# A nanobody against a cyanobacterial OmpA-like domain

The starting design is a nanobody of 117 residues that rests all three binding loops against a largely helical face of its target, an OmpA-like domain-containing protein from Cyanophyceae.

The target, possibly one domain of the full protein: MAKKIEENFNKYDIDTVVVVGQTDGQSVGNRVSNLDKTLEKSATGNLPISKLTPGSNADLGLIRALAVVKELQRIFADNNPVETLDAQKSFRAYSAGQLTLPNGTFAEPNPKPDAQRRRIEIRFTKTRKTITAE

The starting nanobody: QVQLVESGGGLVQAGGSLRLSCAASGITDYLYNMAWYRQDPGKQRALVARILFLDYLKYDDSVKGRFTISRDNAKNTVHLQMNSLKPEDTAVYYCNAEDLISEVNYWGQGTQVTVSS

A model of the two together, with the target as the first chain:
């Protein structure tokens, strides 16, 4: 699936690209997460992606999504001086971890490696009002 | 281990065409970019064309409209179609793969392109 992200921003009434990182069920092993100390630094360009260590599939999904966000930001910086697009405000990284199959349904526990489940999902959205209960 | 093997270089007259190919093996993740770089004697390697894992394309201004980068994911190959070649296009061309997570760059051995007047 090849799409021009810049074209979609200009053609449709959207303001946000959401990148969702997804994993298979294989454990990340005995690694200890460093994301509490590193994630924001990496997101702002002050630390390379390669310095992030996942402690779970949720962490790994987030690292993958962030790597994609940073690459998209680089593309916009190189190719598009349009002020209507703030690359940091227009891109968001999320993780679905090991919870979702490629068809969008819940993934039952399965530690077997599966390259089809290791993927990135990209969504084009419009920022909406948050309604807070409590 | 990742290995990149270039082919398709050679000698061609100005105005001619060449198609460079890069066969990649050992790539185990999908988050990688592929690119062609060139190196002139005594200079650093410079980007010619890049194709991202999302198939977004980037070209150096000097080759836009003449060169086309493409990727065949089923065969793990990347190609550079070089049309309307000029003597200034003479260089060693390198295939590159960039892993977006480890941030390691892999390089081929290079292939010589020579464009005669």
């Amino acid at each position: 699936m090849a799409k021009k992200i810049e074209e979609n921003f200009n053609k449709y009434d959207i303001d946000t690209v959401v990148v969702v990182g997804q994993t298979d069920g294989q454990s990340v092993g005995n690694r200890v997460s460093n994301l509490d100390k590193t994630l924001e630094k990496s997101a702002t360009g002050n630390l390379p992606i390669s310095k992030l260590t996942p402690g779970s599939n949720a962490d790994l999904g987030l690292i993958r999504a962030l790597a994609v966000v940073k690459e998209l930001q680089r593309i916009f910086a190189d190719n598009n001086p349009v002020e209507t697009l703030d690359a940091q405000k227009s891109f968001r990284a999320y993780s679905a971890g090991q919870l979702t199959l490629p068809n969008g349904t819940f993934a039952e526990p399965n530690p077997k490696p599966d390259a089809q489940r290791r993927r990135i999902e990209i969504r084009f959205t419009k920022t909406r009002k948050t309604i807070t209960a409590e | 281990q990742v290995q990149l093997v270039e082919s398709g270089g050679g000698l061609v007259q100005a105005g001619g065409s060449l198609r460079l190919s890069c066969a990649a093996s050992g790539i185990t993740d999908y988050l990688y970019n592929m690119a062609w770089y060139r190196q002139d004697p005594g200079k650093q390697r410079a980007l010619v064309a890049r194709i991202l894992f999302l198939d977004y394309l980037k070209y150096d201004d000097s080759v836009k409209g003449r060169f086309t980068i493409s990727r065949d994911n089923a065969k793990n190959t990347v190609h550079l179609q070089m049309n309307s070649l000029k003597p200034e296009d003479t260089a060693v061309y390198y295939c590159n793969a960039e892993d977006l997570i480890s941030e390691v760059n892999y390089w081929g051995q290079g292939t010589q392109v020579t464009v005669s007047s």

Numbering runs sequentially along each chain, not by an antibody scheme. In CDR1, Tyr30 lies against the target's Arg118, Arg119 and Ile120, while Asn33 hydrogen-bonds to its Glu71. CDR2 covers the target's Val68, Leu72, Ile75 and Ile122. In CDR3, Ile101 touches the target's Ile63 and Arg64, and Glu103 meets its Pro48, Ile49 and Ser50.

All structures and effects here are computational predictions, judged at the interface and not measured. Each variant is built on and compared with the template, the best design so far.

## The loops around the target's Arg64

Does leucine in place of the binder's Ile101 compromise recognition of the target? No, predicted recognition is unaffected. Leucine, an isomer of isoleucine, keeps the packing on the target's Ile63 and Arg64. It adds a backbone hydrogen bond to the target's Ser50, and the binder's Lys58 forms a salt bridge with the target's Asp78, yet these bring no clear advantage. The template stays.

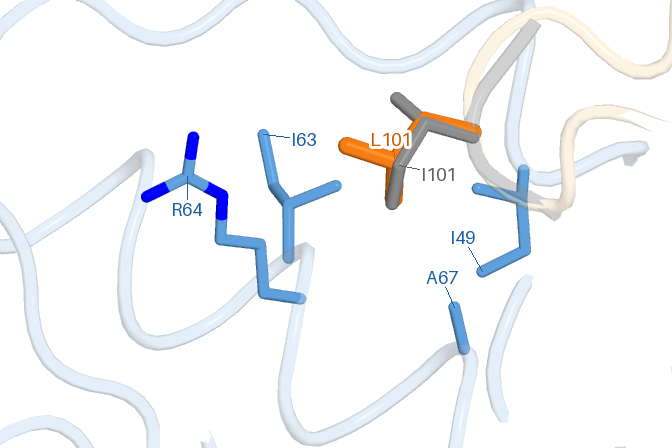
Leucine in place of Ile101, with the old side chain gray, the new one orange and the target's Ile49, Ile63, Arg64 and Ala67 blue. Dashes in these pictures mark polar contacts in a single prediction; the description keeps to bonds found in a majority of the models.

What do valine in place of the binder's Asp29, phenylalanine in place of Leu31 and phenylalanine in place of Leu52 do to the interaction? They are predicted to loosen it greatly, leaving no reliable docked structure. Asp29 grazes the target's Arg64, Leu31 packs against it, and Leu52 rests on the target's Ile75. Lost charge or crowding by the rings could be responsible.

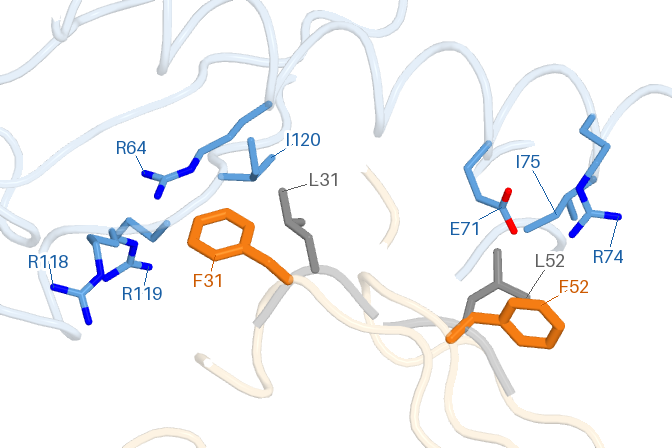
Phenylalanine in place of Leu31 and of Leu52, with the target's Arg64, Glu71, Ile75 and Arg118.

Is it true or false that glutamate in place of the binder's Asp29 would favor binding? False; predicted binding is about the same. The longer acid turns a glancing contact with the target's Arg64 into a salt bridge, and the binder's Lys58 again pairs with the target's Asp78. Surface charge pairs compete with water, which may explain the small return. The substitution is not kept.

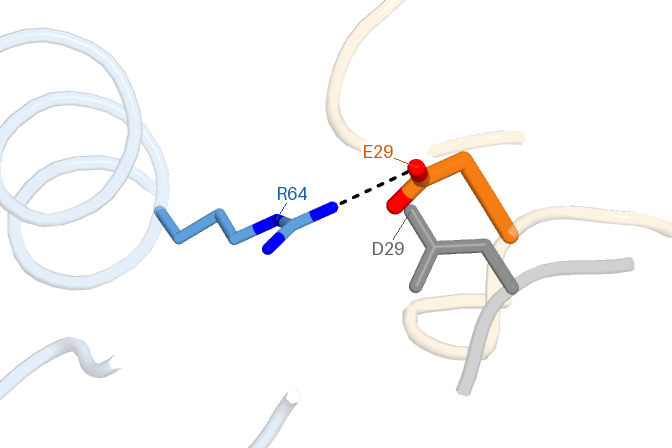
Glutamate in place of Asp29, with the target's Arg64.

Would a variant with isoleucine in place of the binder's Thr28 and histidine in place of Leu100 outcompete the template? No, it is predicted to lose badly, with no convincing placement. Thr28 only brushes the target's Arg118, and Leu100 its Ile49, Ala67 and Glu71. Such light contacts do not explain so large a loss.

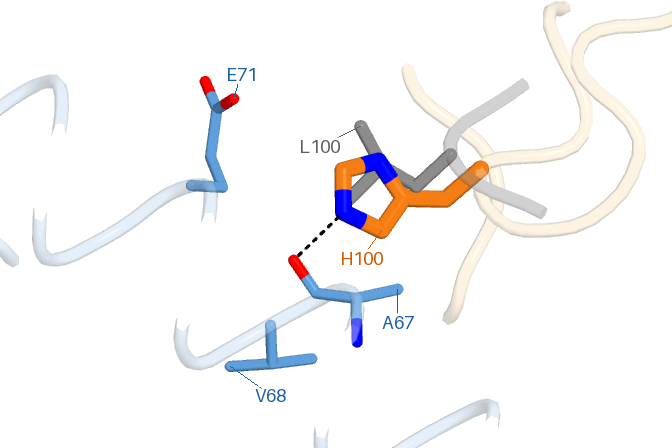
Histidine in place of Leu100, with the target's Ala67, Val68 and Glu71.

## CDR3 and the target's Pro48 to Ser50

What verdict describes the predicted binding consequence of alanine in place of the binder's Phe53, phenylalanine in place of Leu100 and threonine in place of Glu103? Decline, and a steep one, with no dependable complex. Alanine cannot cover the target's Val68 as Phe53 does, and position 100 gains bulk. Threonine is probably too short to copy Glu103's hydrogen bonds to the backbone of the target's Ile49 and Ser50. Any of these could matter.

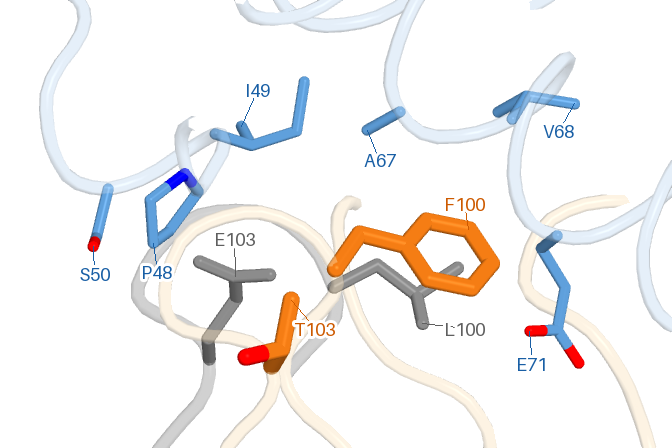
Phenylalanine in place of Leu100 and threonine in place of Glu103, with the target's Pro48 to Ser50, Ala67, Val68 and Glu71.

If the template acquires valine in place of Thr28, threonine in place of Asp55 and aspartate in place of Glu103, which way does binding move? Downward, the prediction says. Aspartate keeps the charge but loses the hydrogen bonds and scarcely reaches the target's Ser50, suggesting that length matters. Val28 packs on the target's Arg119 and Thr55 grazes its Met1, but the binder's Tyr30 lets go of Arg118 and Arg119.

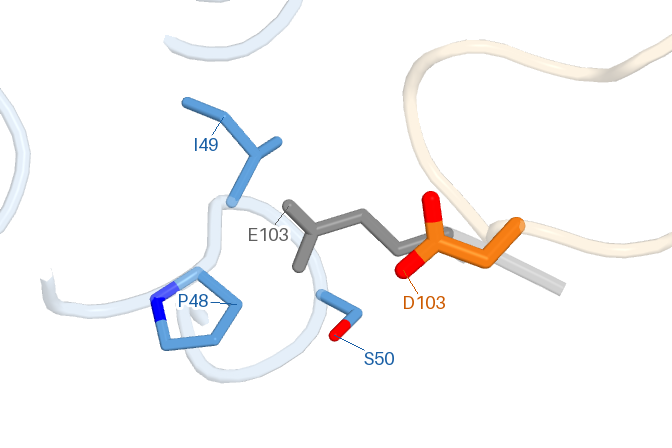
Aspartate in place of Glu103, with the target's Pro48, Ile49 and Ser50.

Do valine in place of the binder's Leu100 and lysine in place of Ile101 compromise recognition? Yes, predicted recognition suffers severely, and no trustworthy arrangement emerges. Lysine brings positive charge to where Ile101 packs on the target's Ile63 and Arg64, so repulsion is plausible, although the shorter valine may contribute.

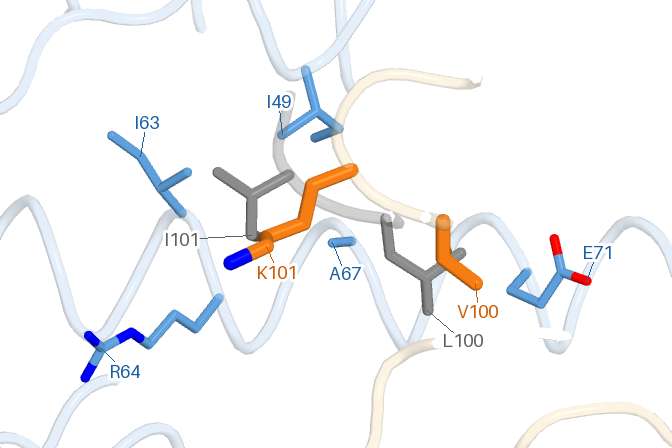
Lysine in place of Ile101 and valine in place of Leu100, with the target's Ile49, Ile63, Arg64, Ala67 and Glu71.

What happens to the interaction with glutamine in place of the binder's Tyr56, glutamine in place of Leu100 and histidine in place of Ile101? It is expected to loosen sharply, and the nanobody finds no settled position. Polar groups replace the side chains covering the target's Ile75 and Ile63, along with neighboring Leu100 of the binder, and probably suit these nonpolar surfaces poorly.

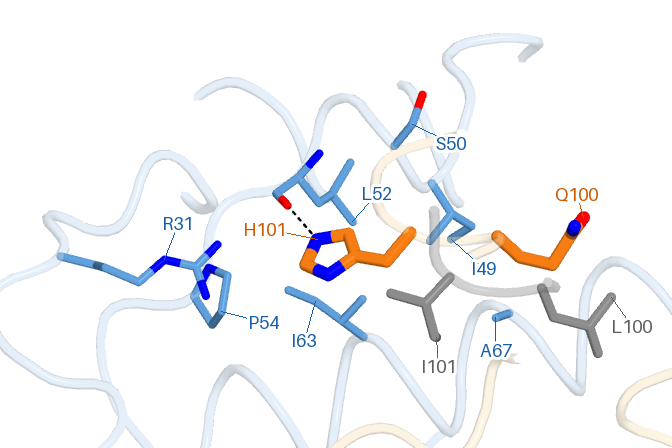
Histidine in place of Ile101 and glutamine in place of Leu100, with the target's Ile49, Ser50, Ile63 and Ala67.

True or false: would glutamine in place of the binder's Glu98, with tyrosine in place of Glu103, favor binding? False; the pair is predicted to disfavor it strongly, with no credible docking. Glu98 sits at the edge of the target's Arg74, and Glu103 holds its Ile49 and Ser50. Removing both acids may cost charge complementarity as well as hydrogen bonds.

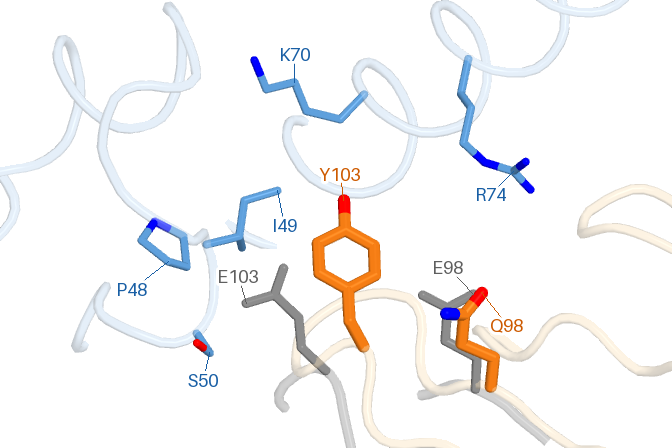
Tyrosine in place of Glu103 and glutamine in place of Glu98, with the target's Pro48 to Ser50, Lys70 and Arg74.

## CDR2 and its neighbors along the target's helices

Would a variant with glycine in place of the binder's Asp55 outcompete the template? Plausibly not; they are evenly matched in the prediction. Asp55 has no lasting contact, and glycine merely brushes the target's Met1, so this side chain seems dispensable. The template is still the starting design.

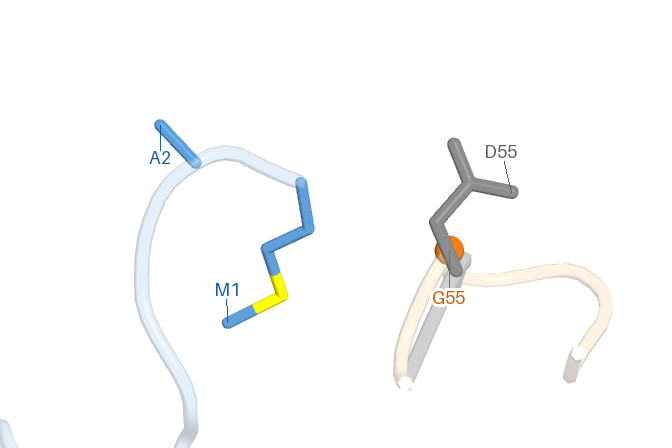
Glycine in place of Asp55, with the target's Met1 and Ala2.

What is the predicted binding consequence of aspartate in place of the binder's Tyr30 and methionine in place of Leu54? Improvement. Position 30 gives up the target's Arg118 to Ile120, including a hydrogen bond to the Arg119 backbone, for a salt bridge with Arg64. Flexible Met54 keeps the target's Ile122 but leaves Leu72. Either substitution could drive the gain, and both enter the template.

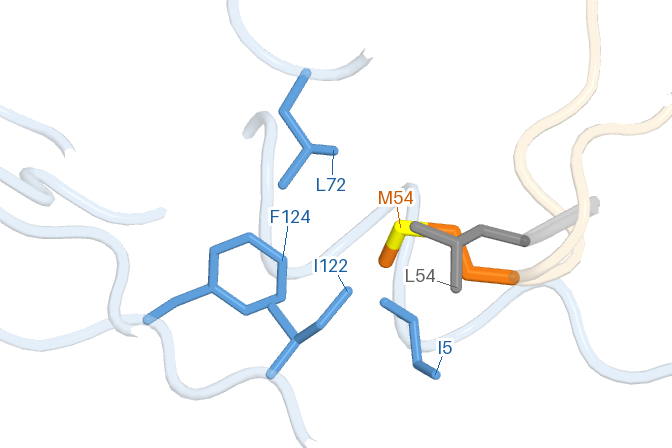
Methionine in place of Leu54, with the target's Ile5, Leu72, Ile122 and Phe124.

Where does binding move if this template takes asparagine in place of Leu52, leucine in place of Asp55 and alanine in place of Glu103? Downward, as modelled. Asn52 trades packing on the target's Ile75 for a hydrogen bond to Glu71, Leu55 finds no steady partner, and Met54 shifts from the target's Ile122 to Leu72. Alanine forfeits Glu103's hydrogen bonds and hardly meets the target's Ser50, a likely source of the loss.

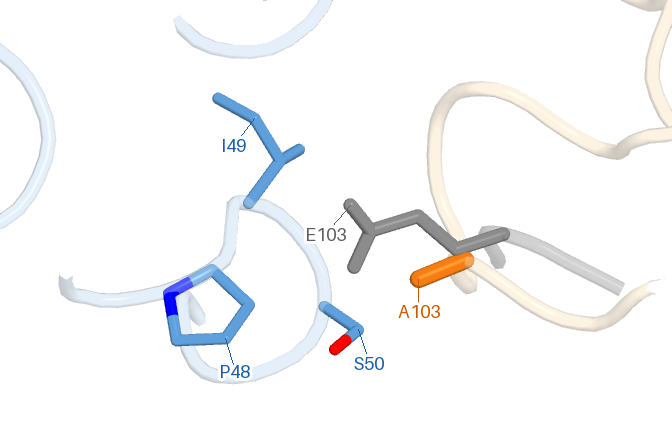
Alanine in place of Glu103, with the target's Pro48, Ile49 and Ser50.

Do tryptophan in place of the binder's Thr28 and methionine in place of Glu103 compromise recognition? Yes, predicted recognition is compromised. Trp28 keeps the backbone hydrogen bond that Thr28 now makes with the target's Arg118 and adds packing there. Methionine reaches the target's Ser50 but loses the hydrogen bonds, and the binder's Ile101 slips off the target's Ile63. Length alone seems insufficient at position 103.

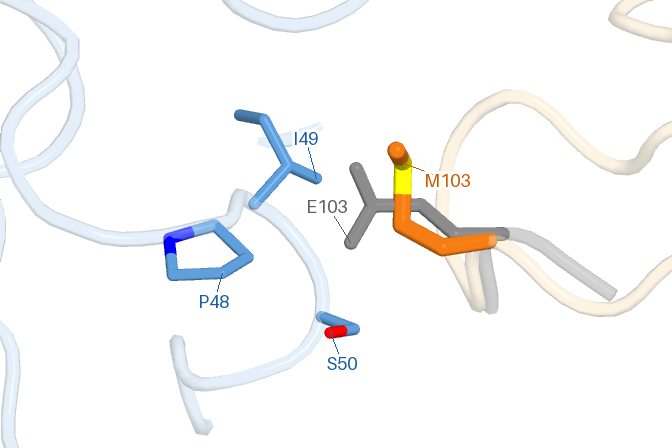
Methionine in place of Glu103, with the target's Pro48, Ile49 and Ser50.

What does serine in place of the binder's Leu52 do to the interaction? It is predicted to tighten it. Serine only skims the target's Glu71 and Ile75, but its neighbors gain: Met54 packs on the target's Leu72, Tyr56 on Asn79, and Lys58 on Asp78. A smaller residue may let CDR2 settle closer. Ser52 joins the template.

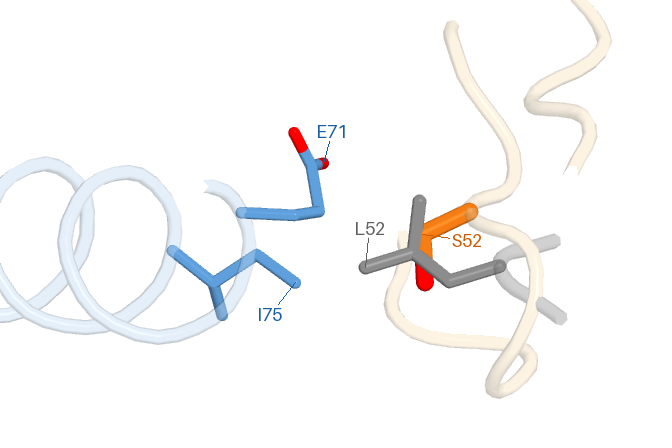
Serine in place of Leu52, with the target's Glu71 and Ile75.

Is it true that glutamate in place of the binder's Asp29, isoleucine in place of Phe53 and leucine in place of Ile101 would favor binding? True, by prediction, and all are carried forward. Glu29 keeps the salt bridge Asp29 now makes with the target's Arg64, and Asp30 pairs there too. Leu101 again adds a backbone hydrogen bond to the target's Ser50. Ile53 retains the target's Val68 and Glu71 and adds Leu72, while Tyr56 leaves the target's Asn79 for Ile5 and Leu72. Glu29 and Leu101 were each neutral earlier, which points toward Ile53, but the template has changed and Ile53 is never tested alone.

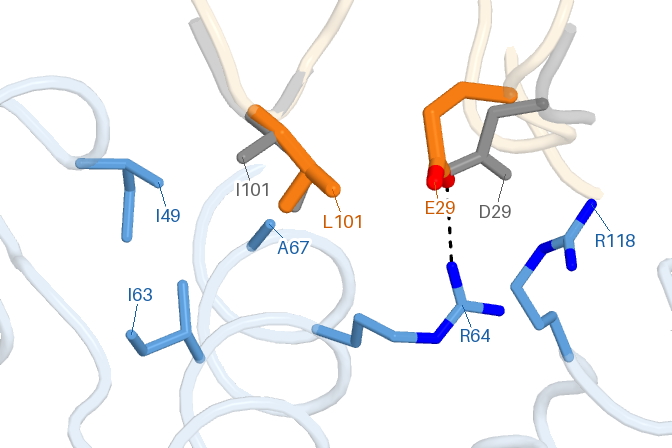
Leucine in place of Ile101 and glutamate in place of Asp29, with the target's Ile49, Ile63, Arg64, Ala67 and Arg118.

Would proline in place of the binder's Arg50, with histidine in place of Glu103, let a variant outcompete the template? No, it is expected to lose heavily, and no reliable complex forms. Arg50 sits near the target's like-charged Arg74, but any relief may be outweighed by proline distorting the start of CDR2 or histidine abandoning the bonds to the target's Ile49 and Ser50.

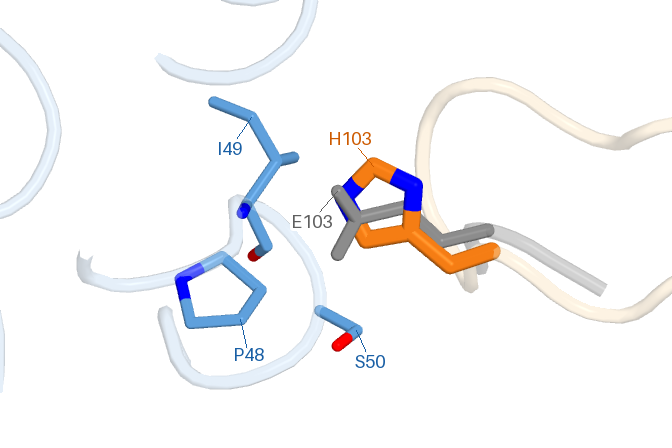
Histidine in place of Glu103, with the target's Pro48, Ile49 and Ser50.

Which word sums up predicted binding with leucine in place of the binder's Glu29 and serine in place of Tyr56? Decline, and a large one. Both Glu29's and Asp30's salt bridges to the target's Arg64 disappear. Tyr56 spans the target's Ala2, Ile5, Glu6, Leu72, Ile75 and Phe76 and hydrogen-bonds to Glu6, whereas serine retains only Ile75. Both losses probably count.

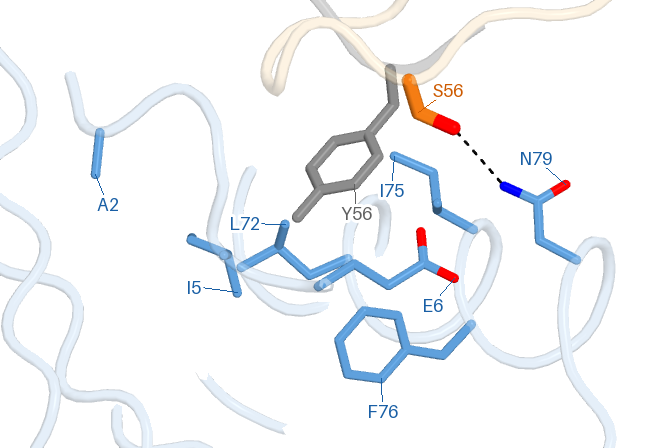
Serine in place of Tyr56, with the target's Ala2, Ile5, Glu6, Leu72, Ile75, Phe76 and Asn79.

## The whole interface

The best design carries Glu29, Asp30, Ser52, Ile53, Met54 and Leu101. It is predicted to bind far better than the start, with a confidently modelled interface.

Its sequence: QVQLVESGGGLVQAGGSLRLSCAASGITEDLYNMAWYRQDPGKQRALVARISIMDYLKYDDSVKGRFTISRDNAKNTVHLQMNSLKPEDTAVYYCNAEDLLSEVNYWGQGTQVTVSS

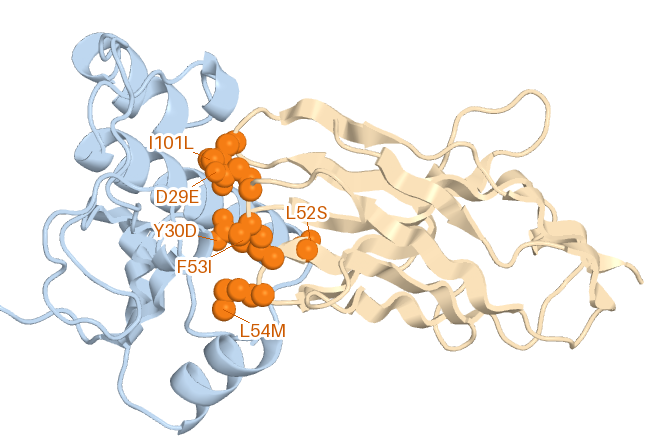
The final complex, with the target pale blue, the binder pale orange and side chains that differ from the start as orange spheres.

The predictions favor acids at binder positions 29 and 30, facing the target's Arg64, with leucine or isoleucine at 101 packing beside it. Over the target's Ile5, Val68, Leu72, Ile75 and Ile122, they favor nonpolar side chains at 53 and 54 and a broad tyrosine at 56. Position 52 does best with small, polar serine, which in the final model joins Asn33 in hydrogen-bonding to the target's Glu71. At 103, they favor glutamate, whose reach and carboxylate suit the target's Ile49 and Ser50 backbone.

They argue against replacing Glu103, Leu100 or Tyr56, against a nonpolar residue at 29, and against lysine or histidine at 101. Each of these was tried only alongside other substitutions, so the warnings are inferences from recurring losses.